Changes to a nanobody against an Actinomycetes helix-turn-helix transcriptional regulator

Target: MAPRTTARLLADFAGHGRLAARTEPLVSLTEREEEVAATVARGRTNAEIADELHISLGTVKFHLASLMTKIGVSNRVQIVIWV

Starting nanobody, numbered sequentially: QVQLVESGGGLVQAGGSLRLSCVVSGSIFSVILPGWYRQAPGKQRELVAAIDDDGDRNYVDSVKGRFTISKDNAKKTVYLQMNSLKPEDTADYFCNLLLDSGGDRHVWGQGTQVTVSS

Predicted structure:
């Protein structure tokens, strides 16, 4: 699977509303990190994400932590704004 | 107040091994994820390995099979065993706790340098 339509979308975001909220990520997200980000934006808890994506809670926590580092945020609300 | 102190870094030849230690002191509530991060010069910090309360371990793909995270709750210590080291593993390594404090909050150590020479 080609890694990223997402990398192109992130570049498009840099020009519009995203500058007010965040510094740009320099590293593209993995497929799992994108799935976790989208599910967080829908208001799911970590346990609900684990159930929906059929992965362990520890794996959700790992992807969430990695995602936060890549997009330069320090909390869950900032992920929602970023998506 | 939570403090993290890393140790065990240094200079090692490619193919070698190092064991990093992170001692946690202070009061800790609602730890979501102990983990190890690294940052090479000019790059963003990246999550390398993490271990949750149930002992579920996760790694970035580039270190799978070579690095092992573990913890000792009685000693409040998180370890990273790094085997088969490569020059691209050269970085500052940081211990981190992700805490559930109403919005998830990282607590960082000062870091320990790992340099892998060819």
């Amino acid at each position: 699977m080609a890694p990223r339509t997402t990398a192109r979308l992130l570049a498009d975001f840099a020009g519009h509303g995203r500058l007010a909220a965040r510094t740009e990520p320099l590293v593209s997200l993995t497929e799992r990190e994108e799935e976790v980000a989208a599910t967080v934006a829908r208001g799911r808890t970590n346990a609900e994400i684990a159930d929906e994506l059929h992965i362990s809670l520890g794996t959700v926590k790992f992807h969430l932590a990695s995602l936060m580092t890549k997009i330069g945020v320090s909390n869950r609300v900032q992920i929602v704004i970023w998506v | 107040q939570v403090q993290l102190v890393e140790s065990g870094g240094g200079l090692v030849q490619a193919g070698g091994s190092l064991r990093l230690s992170c001692v946690v002191s202070g009061s800790i509530f609602s730890v979501i994820l102990p983990g190890w991060y690294r940052q090479a010069p000019g790059k963003q910090r990246e999550l390398v390995a993490a271990i949750d309360d149930d002992g579920d371990r996760n790694y970035v793909d580039s270190v799978k099979g070579r690095f092992t995270i573990s913890k000792d709750n009685a000693k409040k210590t998180v370890y990273l065993q790094m085997n088969s080291l490569k020059p691209e593993d050269t970085a500052d390594y940081f211990c981190n706790l992700l805490l559930d404090s109403g919005g998830d909050r990282h607590v960082w150590g000062q870091g320990t340098q790992v340099t892998v020479s060819s």

All structures and binding effects here were computed, and however plausible, none was measured.

Trial 1. L98F and H106F changed two CDR3 residues. L98 had no lasting contact, and H106 only grazed the target's M68. The variant was predicted to bind more tightly and became the parent. F98 packed against target L64, A65 and M68, and F106 against A65, M68 and S74. The rings probably covered a nonpolar helix face that had been left exposed, though their separate contributions are unknown.

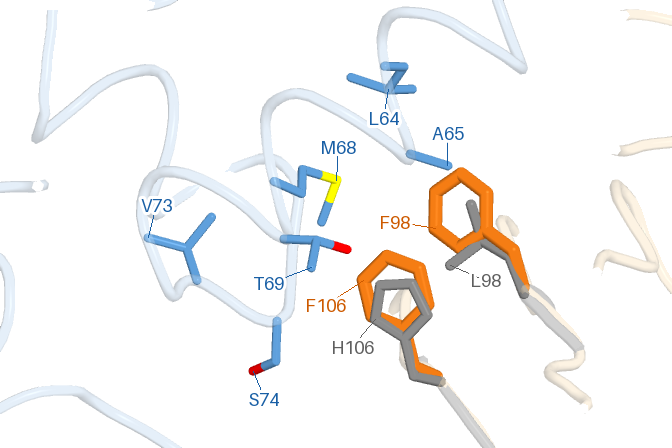
L98F and H106F near target L64, A65, M68 and S74, with old side chains gray, new ones orange and target residues blue. Only one of the repeated predictions is pictured each time, with dashes for its possible hydrogen bonds; a bond that most other predictions lack is treated as absent in the text.

Trial 2. D52P replaced a CDR2 aspartate that lay against the target's G58 and hydrogen-bonded to its backbone, while R105Y replaced a CDR3 arginine that brushed target S74. Predicted binding was far weaker, and the parent stayed. No reliable binding arrangement emerged. Proline cannot supply that hydrogen bond and may have distorted the loop, but the tyrosine could also have contributed.

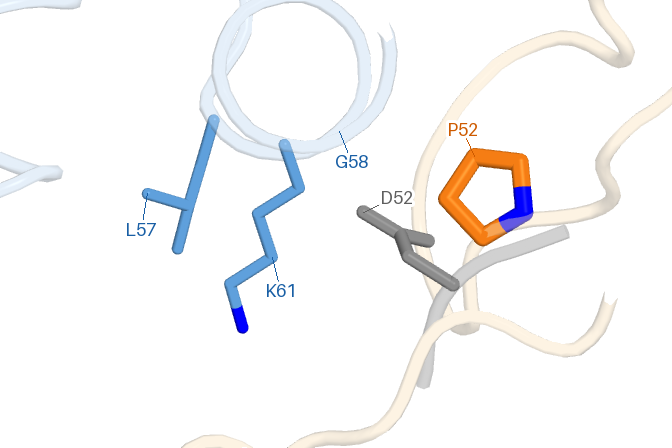
D52P beside target L57, G58 and K61.

Trial 3. P34E changed a CDR1 residue with no regular contact, and D56E lengthened a CDR2 side chain that hydrogen-bonded to target S56 and packed against G58. This design was predicted to bind much more tightly and took over as parent. E56 kept both contacts, and E34 made none. Elsewhere, binder D52 gained a salt bridge to target K61, and W108 settled against target T69. Longer reach at 56 or a freer backbone at 34 may have improved the seating.

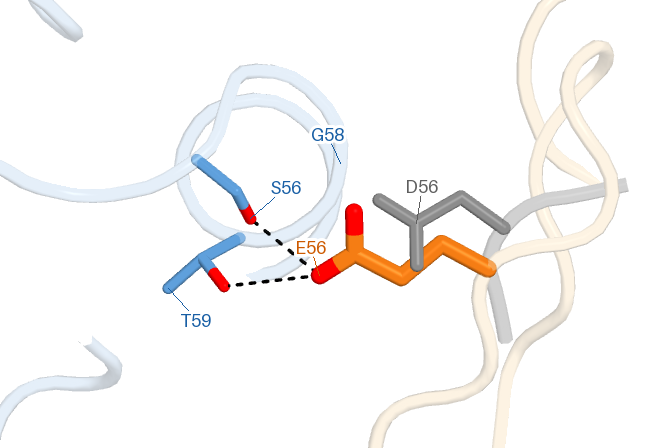
D56E beside target S56, G58 and T59.

Trial 4. I32D altered a CDR1 residue at the edge of target K61, and E56L removed the carboxylate bonded to target S56. The pair was predicted to bind more weakly and was dropped. D32 formed a salt bridge with K61, but binder D52 lost its own, so the lysine seems merely to have swapped partners. L56 still lay against target G58, but its hydrocarbon side chain could not hydrogen-bond.

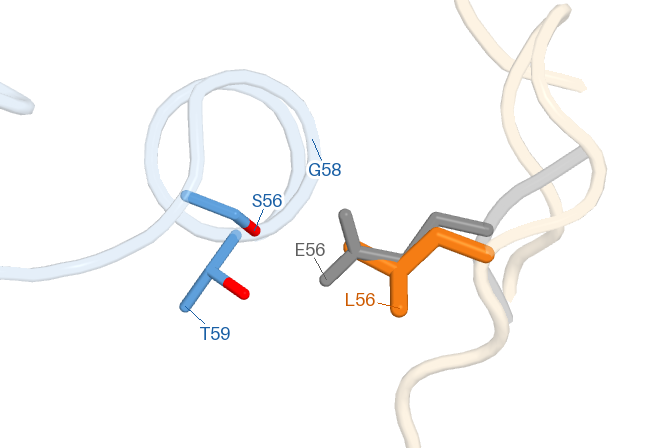
E56L beside target S56, G58 and T59.

Trial 5. L33Y enlarged a CDR1 residue resting on target K61, and Y59K replaced a CDR2 tyrosine that only skimmed target F62. The prediction was for much weaker binding, so neither was kept. The complex could not be modelled with confidence. Tyrosine may have been too bulky at 33, or losing Y59 may have unsettled CDR2.

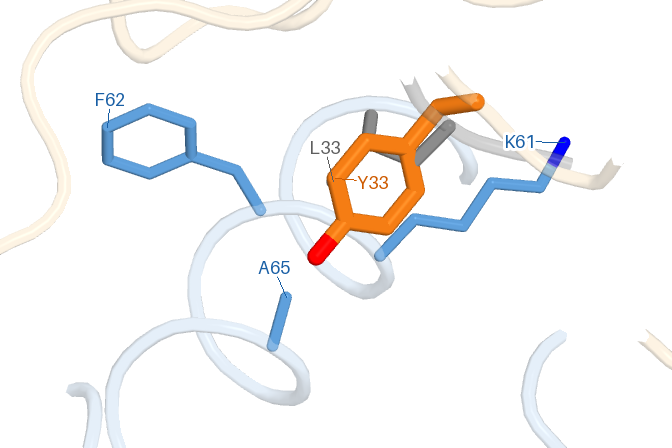
L33Y, with the variant laid onto the parent's pose, near target K61, F62 and A65.

Trial 6. D100G, S101R and G102L rewrote a stretch of CDR3 that had no persistent contact with the target. The variant was predicted to bind about as tightly as the parent, which was retained. None of the new residues engaged the target either, which probably explains why such different chemistry was tolerated.

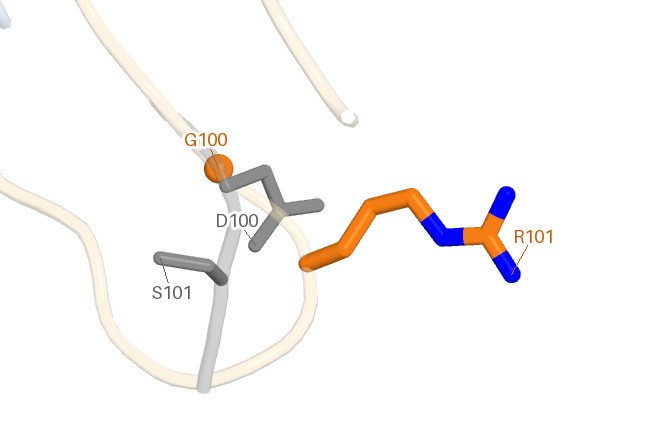
D100G and S101R, with the old binder laid onto the new pose and no target residue close enough to draw.

Trial 7. G102L, D104E and R105G were made together in CDR3. G102 had no stable contact, D104 formed a salt bridge with target R76, and R105 brushed target S74. Tighter binding was predicted, and all three were carried forward. G105 made a backbone-to-backbone hydrogen bond with S74, and binder F106 added packing against target T69. L102 only grazed target N75, and E104 gave up the salt bridge. Glycine's small size and flexibility plausibly let the backbone approach S74, although it was not tested alone.

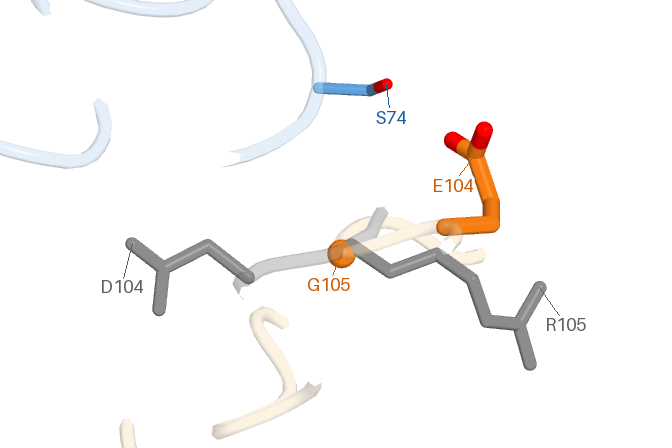
D104E and R105G near target S74, with the old binder laid onto the new pose.

Trial 8. E104D shortened a residue that skimmed target S74, and F106L removed the ring lying against target A65, M68, T69 and S74. The variant was expected to bind more weakly and was set aside. D104 remained peripheral, L106 held no contact, and binder G105 lost its backbone bond. The ring may have both filled the site and steadied the neighboring backbone.

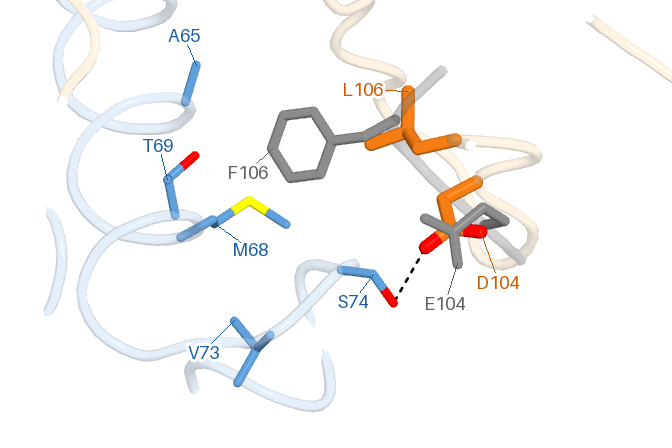
F106L and E104D, with target A65, M68, T69, V73 and S74.

Trial 9. D54Y changed a CDR2 residue on the fringe of target L57 and K61, and F98P replaced the ring covering target L64, A65 and M68. Binding was predicted to be far weaker, leaving the parent in place. Y54 stayed on the fringe, while P98 reached only A65. Binder F106 lost part of its packing and G105 its hydrogen bond, suggesting that the small, rigid proline disturbed CDR3 more widely.

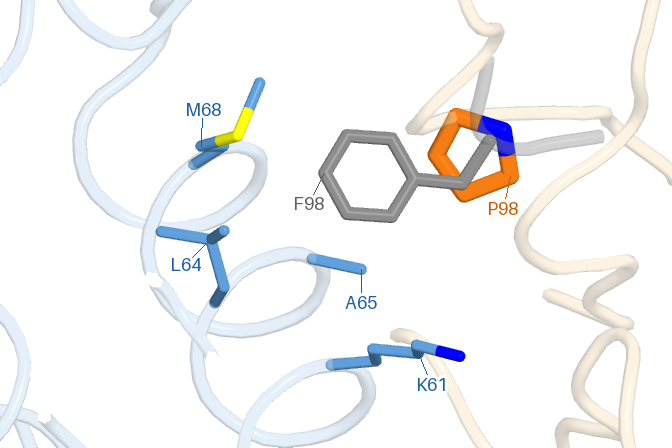
F98P opposite target K61, L64, A65 and M68.

Trial 10. L33S, F98L and F106A shrank three side chains: L33 lay against target K61, and the two phenylalanines shared the patch around target A65 and M68. The result was predicted to bind much more weakly and was discarded. S33 and A106 made no lasting contact, and L98 touched only A65. The binder shifted, losing the D52 salt bridge and the G105 backbone bond. Probably too little nonpolar surface remained to hold it in place.

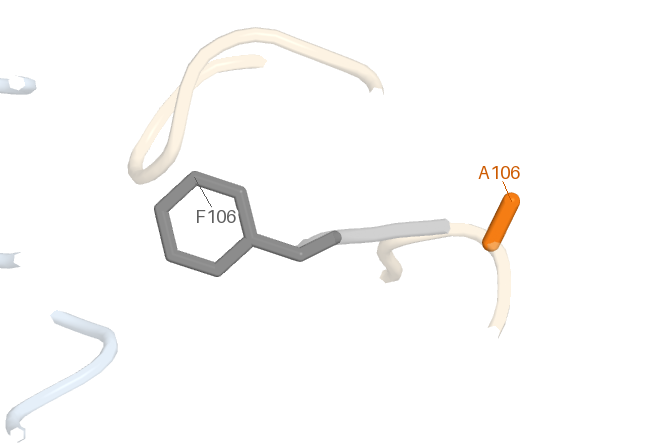
F106A, with the old binder laid onto the new pose and no target residue within drawing range.

Trial 11. F98V replaced the ring on target L64, A65 and M68, and S101A trimmed a serine that grazed target N75. Predicted binding fell sharply, and the parent stood. V98 hardly reached A65, A101 had no regular contact, and binder G105 lost its bond to target S74. Valine is hydrophobic but was likely too short to span the patch.

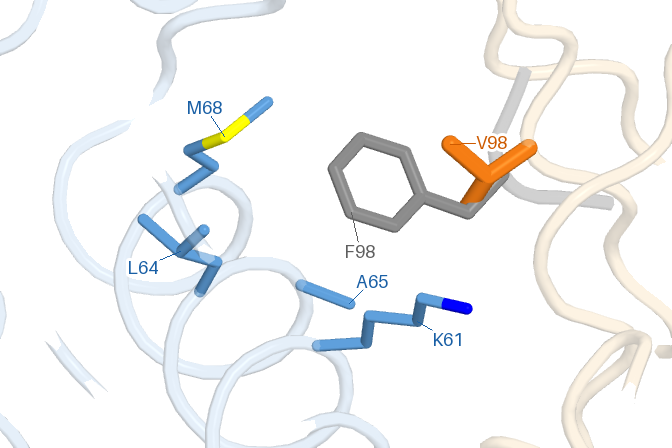
F98V opposite target K61, L64, A65 and M68.

Trial 12. Y59K, at the margin of target F62, was paired with F106Y, which added a hydroxyl to the ring on target A65, M68, T69 and S74. This variant was predicted to bind far more weakly and was not kept. K59 remained marginal, but Y106 lost the packing, and binder G105 and W108 lost contacts too. The site may have had no room for a hydroxyl. However, Y59K also appeared in trial 5 and could share responsibility.

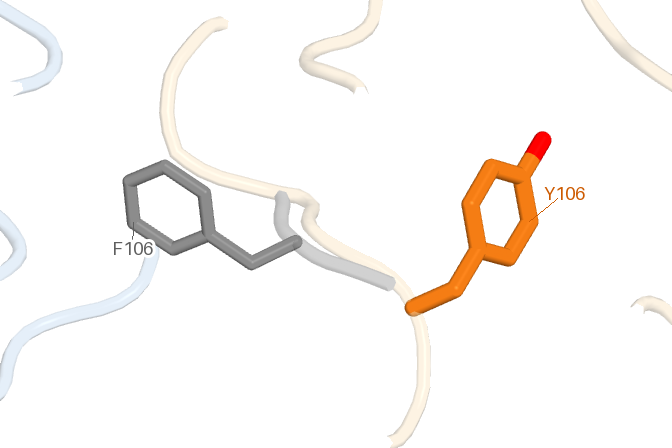
F106Y, with the old binder laid onto the new pose and no target residue near enough to show.

Trial 13. F98L and G105R restored two starting residues, replacing the ring on target L64, A65 and M68 and the glycine bonded to target S74. Weaker binding was predicted, so the parent remained. L98 only skimmed the helix, and R105 brushed S74 and N75 without the backbone bond. A new hydrogen bond from binder E104 to target N46 apparently did not compensate.

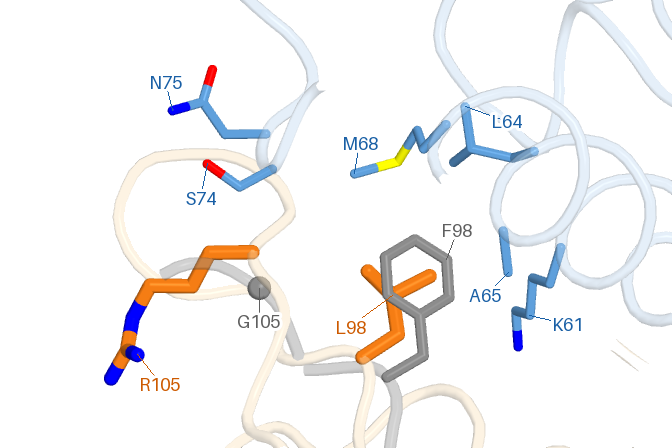
F98L and G105R, with target L64, A65, M68, S74 and N75.

Trial 14. E56H replaced the glutamate that by now hydrogen-bonded to both S56 and T59 of the target, and F106I replaced the ring by target M68 and T69. The design was predicted to bind much more weakly and was dropped. Neither new residue kept a stable contact, and binder G105 lost its bond. Histidine probably could not mimic a carboxylate between two hydroxyls, nor branched isoleucine a flat ring.

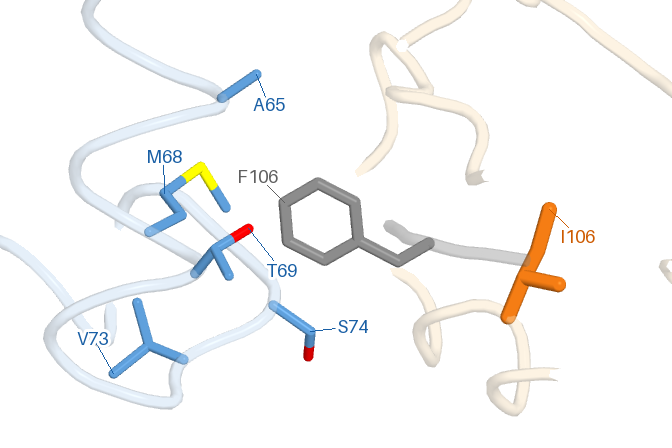
F106I near target A65, M68, T69, V73 and S74.

Trial 15. D52N neutralized the salt-bridge partner of target K61. N58R replaced a CDR2 asparagine that hydrogen-bonded to target T59 and the G58 backbone and rested on F62. The prediction was for far weaker binding, and the parent was kept. N52 packed against F62 instead, while R58 retained the T59 bond but lost the backbone one. Binder E56 also let go of target S56. Lost charge and added bulk may both have disrupted this polar network.

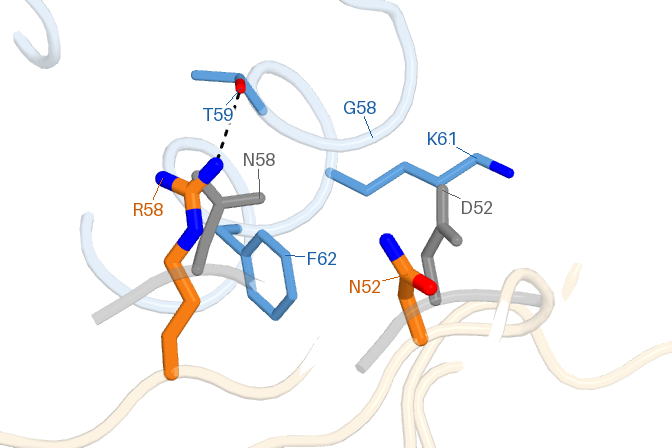
D52N and N58R around target G58, T59, K61 and F62.

Trial 16. L33R put a positive charge where leucine had rested on target K61, and S101A removed a hydroxyl near target N75. The pair was predicted to bind much more weakly and was not adopted. R33 lay against target A65 instead, and A101 held no contact. Binder D54 gained a salt bridge to K61, but E56 and N58 lost their bonds to target S56 and T59, respectively. Repulsion between arginine and lysine may have rearranged the region.

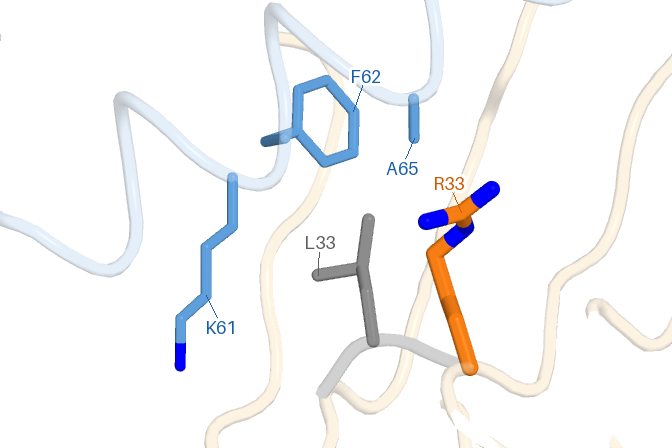
L33R near target K61, F62 and A65.

Trial 17. F98W enlarged the ring on target L64, A65 and M68, and S101D added a charge beside target N75. The variant was predicted to bind more weakly, and the parent was retained. W98 kept the packing and reached target K61, while D101 formed a salt bridge with target R76. Yet binder G105 lost its backbone bond, and D52 and V60 lost packing. The contacts do not clearly explain the result, though the larger ring may have nudged the binder aside.

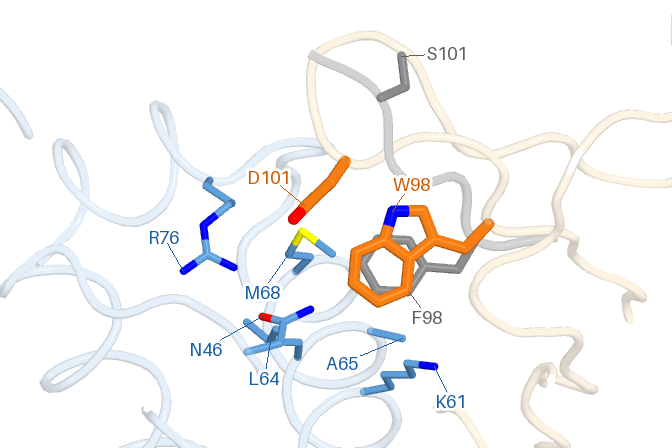
F98W and S101D, with target K61, L64, A65, M68 and R76.

The best design came from trial 7 and carried P34E, D56E, L98F, G102L, D104E, R105G and H106F. It was predicted to bind much more tightly than the starting nanobody, with a confidently modelled interface.

Final sequence: QVQLVESGGGLVQAGGSLRLSCVVSGSIFSVILEGWYRQAPGKQRELVAAIDDDGERNYVDSVKGRFTISKDNAKKTVYLQMNSLKPEDTADYFCNLFLDSLGEGFVWGQGTQVTVSS

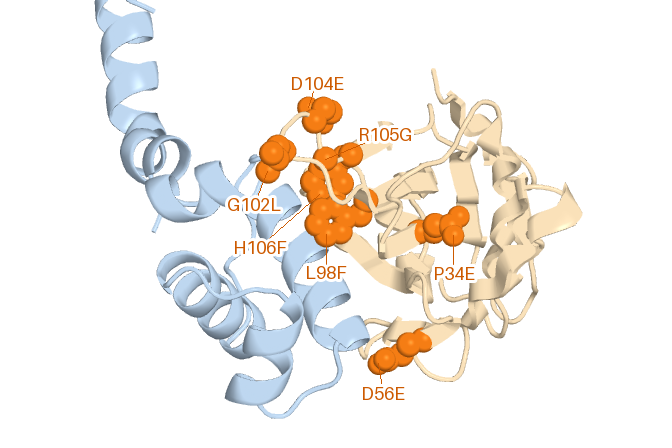
The final complex, with the target pale blue, the binder pale orange and the changed side chains as orange spheres.

For this target, the predictions favor phenylalanine at binder positions 98 and 106, covering the helix face formed by target L64, A65, M68 and T69. They also favor glycine at 105, whose backbone bonded to target S74. Further along the helix, they favor acidic D52 and D53 facing target K61, with nonpolar I32 and L33 against that lysine's side chain. Binder E56 and N58 supplied hydrogen bonds around target S56, G58 and T59. Binder L47, A50 and V60 surrounded target F62, and Y37 and W108 met target T69, although these positions were never varied.

The predictions argue against smaller aliphatic residues at 98 or 106, tryptophan at 98, tyrosine at 106, replacing L33, and removing the carboxylate at 52 or 56. New salt bridges did not rescue designs that lost existing contacts. Because every trial combined changes, these preferences are inferences, best supported at 98 and 106, where several substitutions pointed the same way.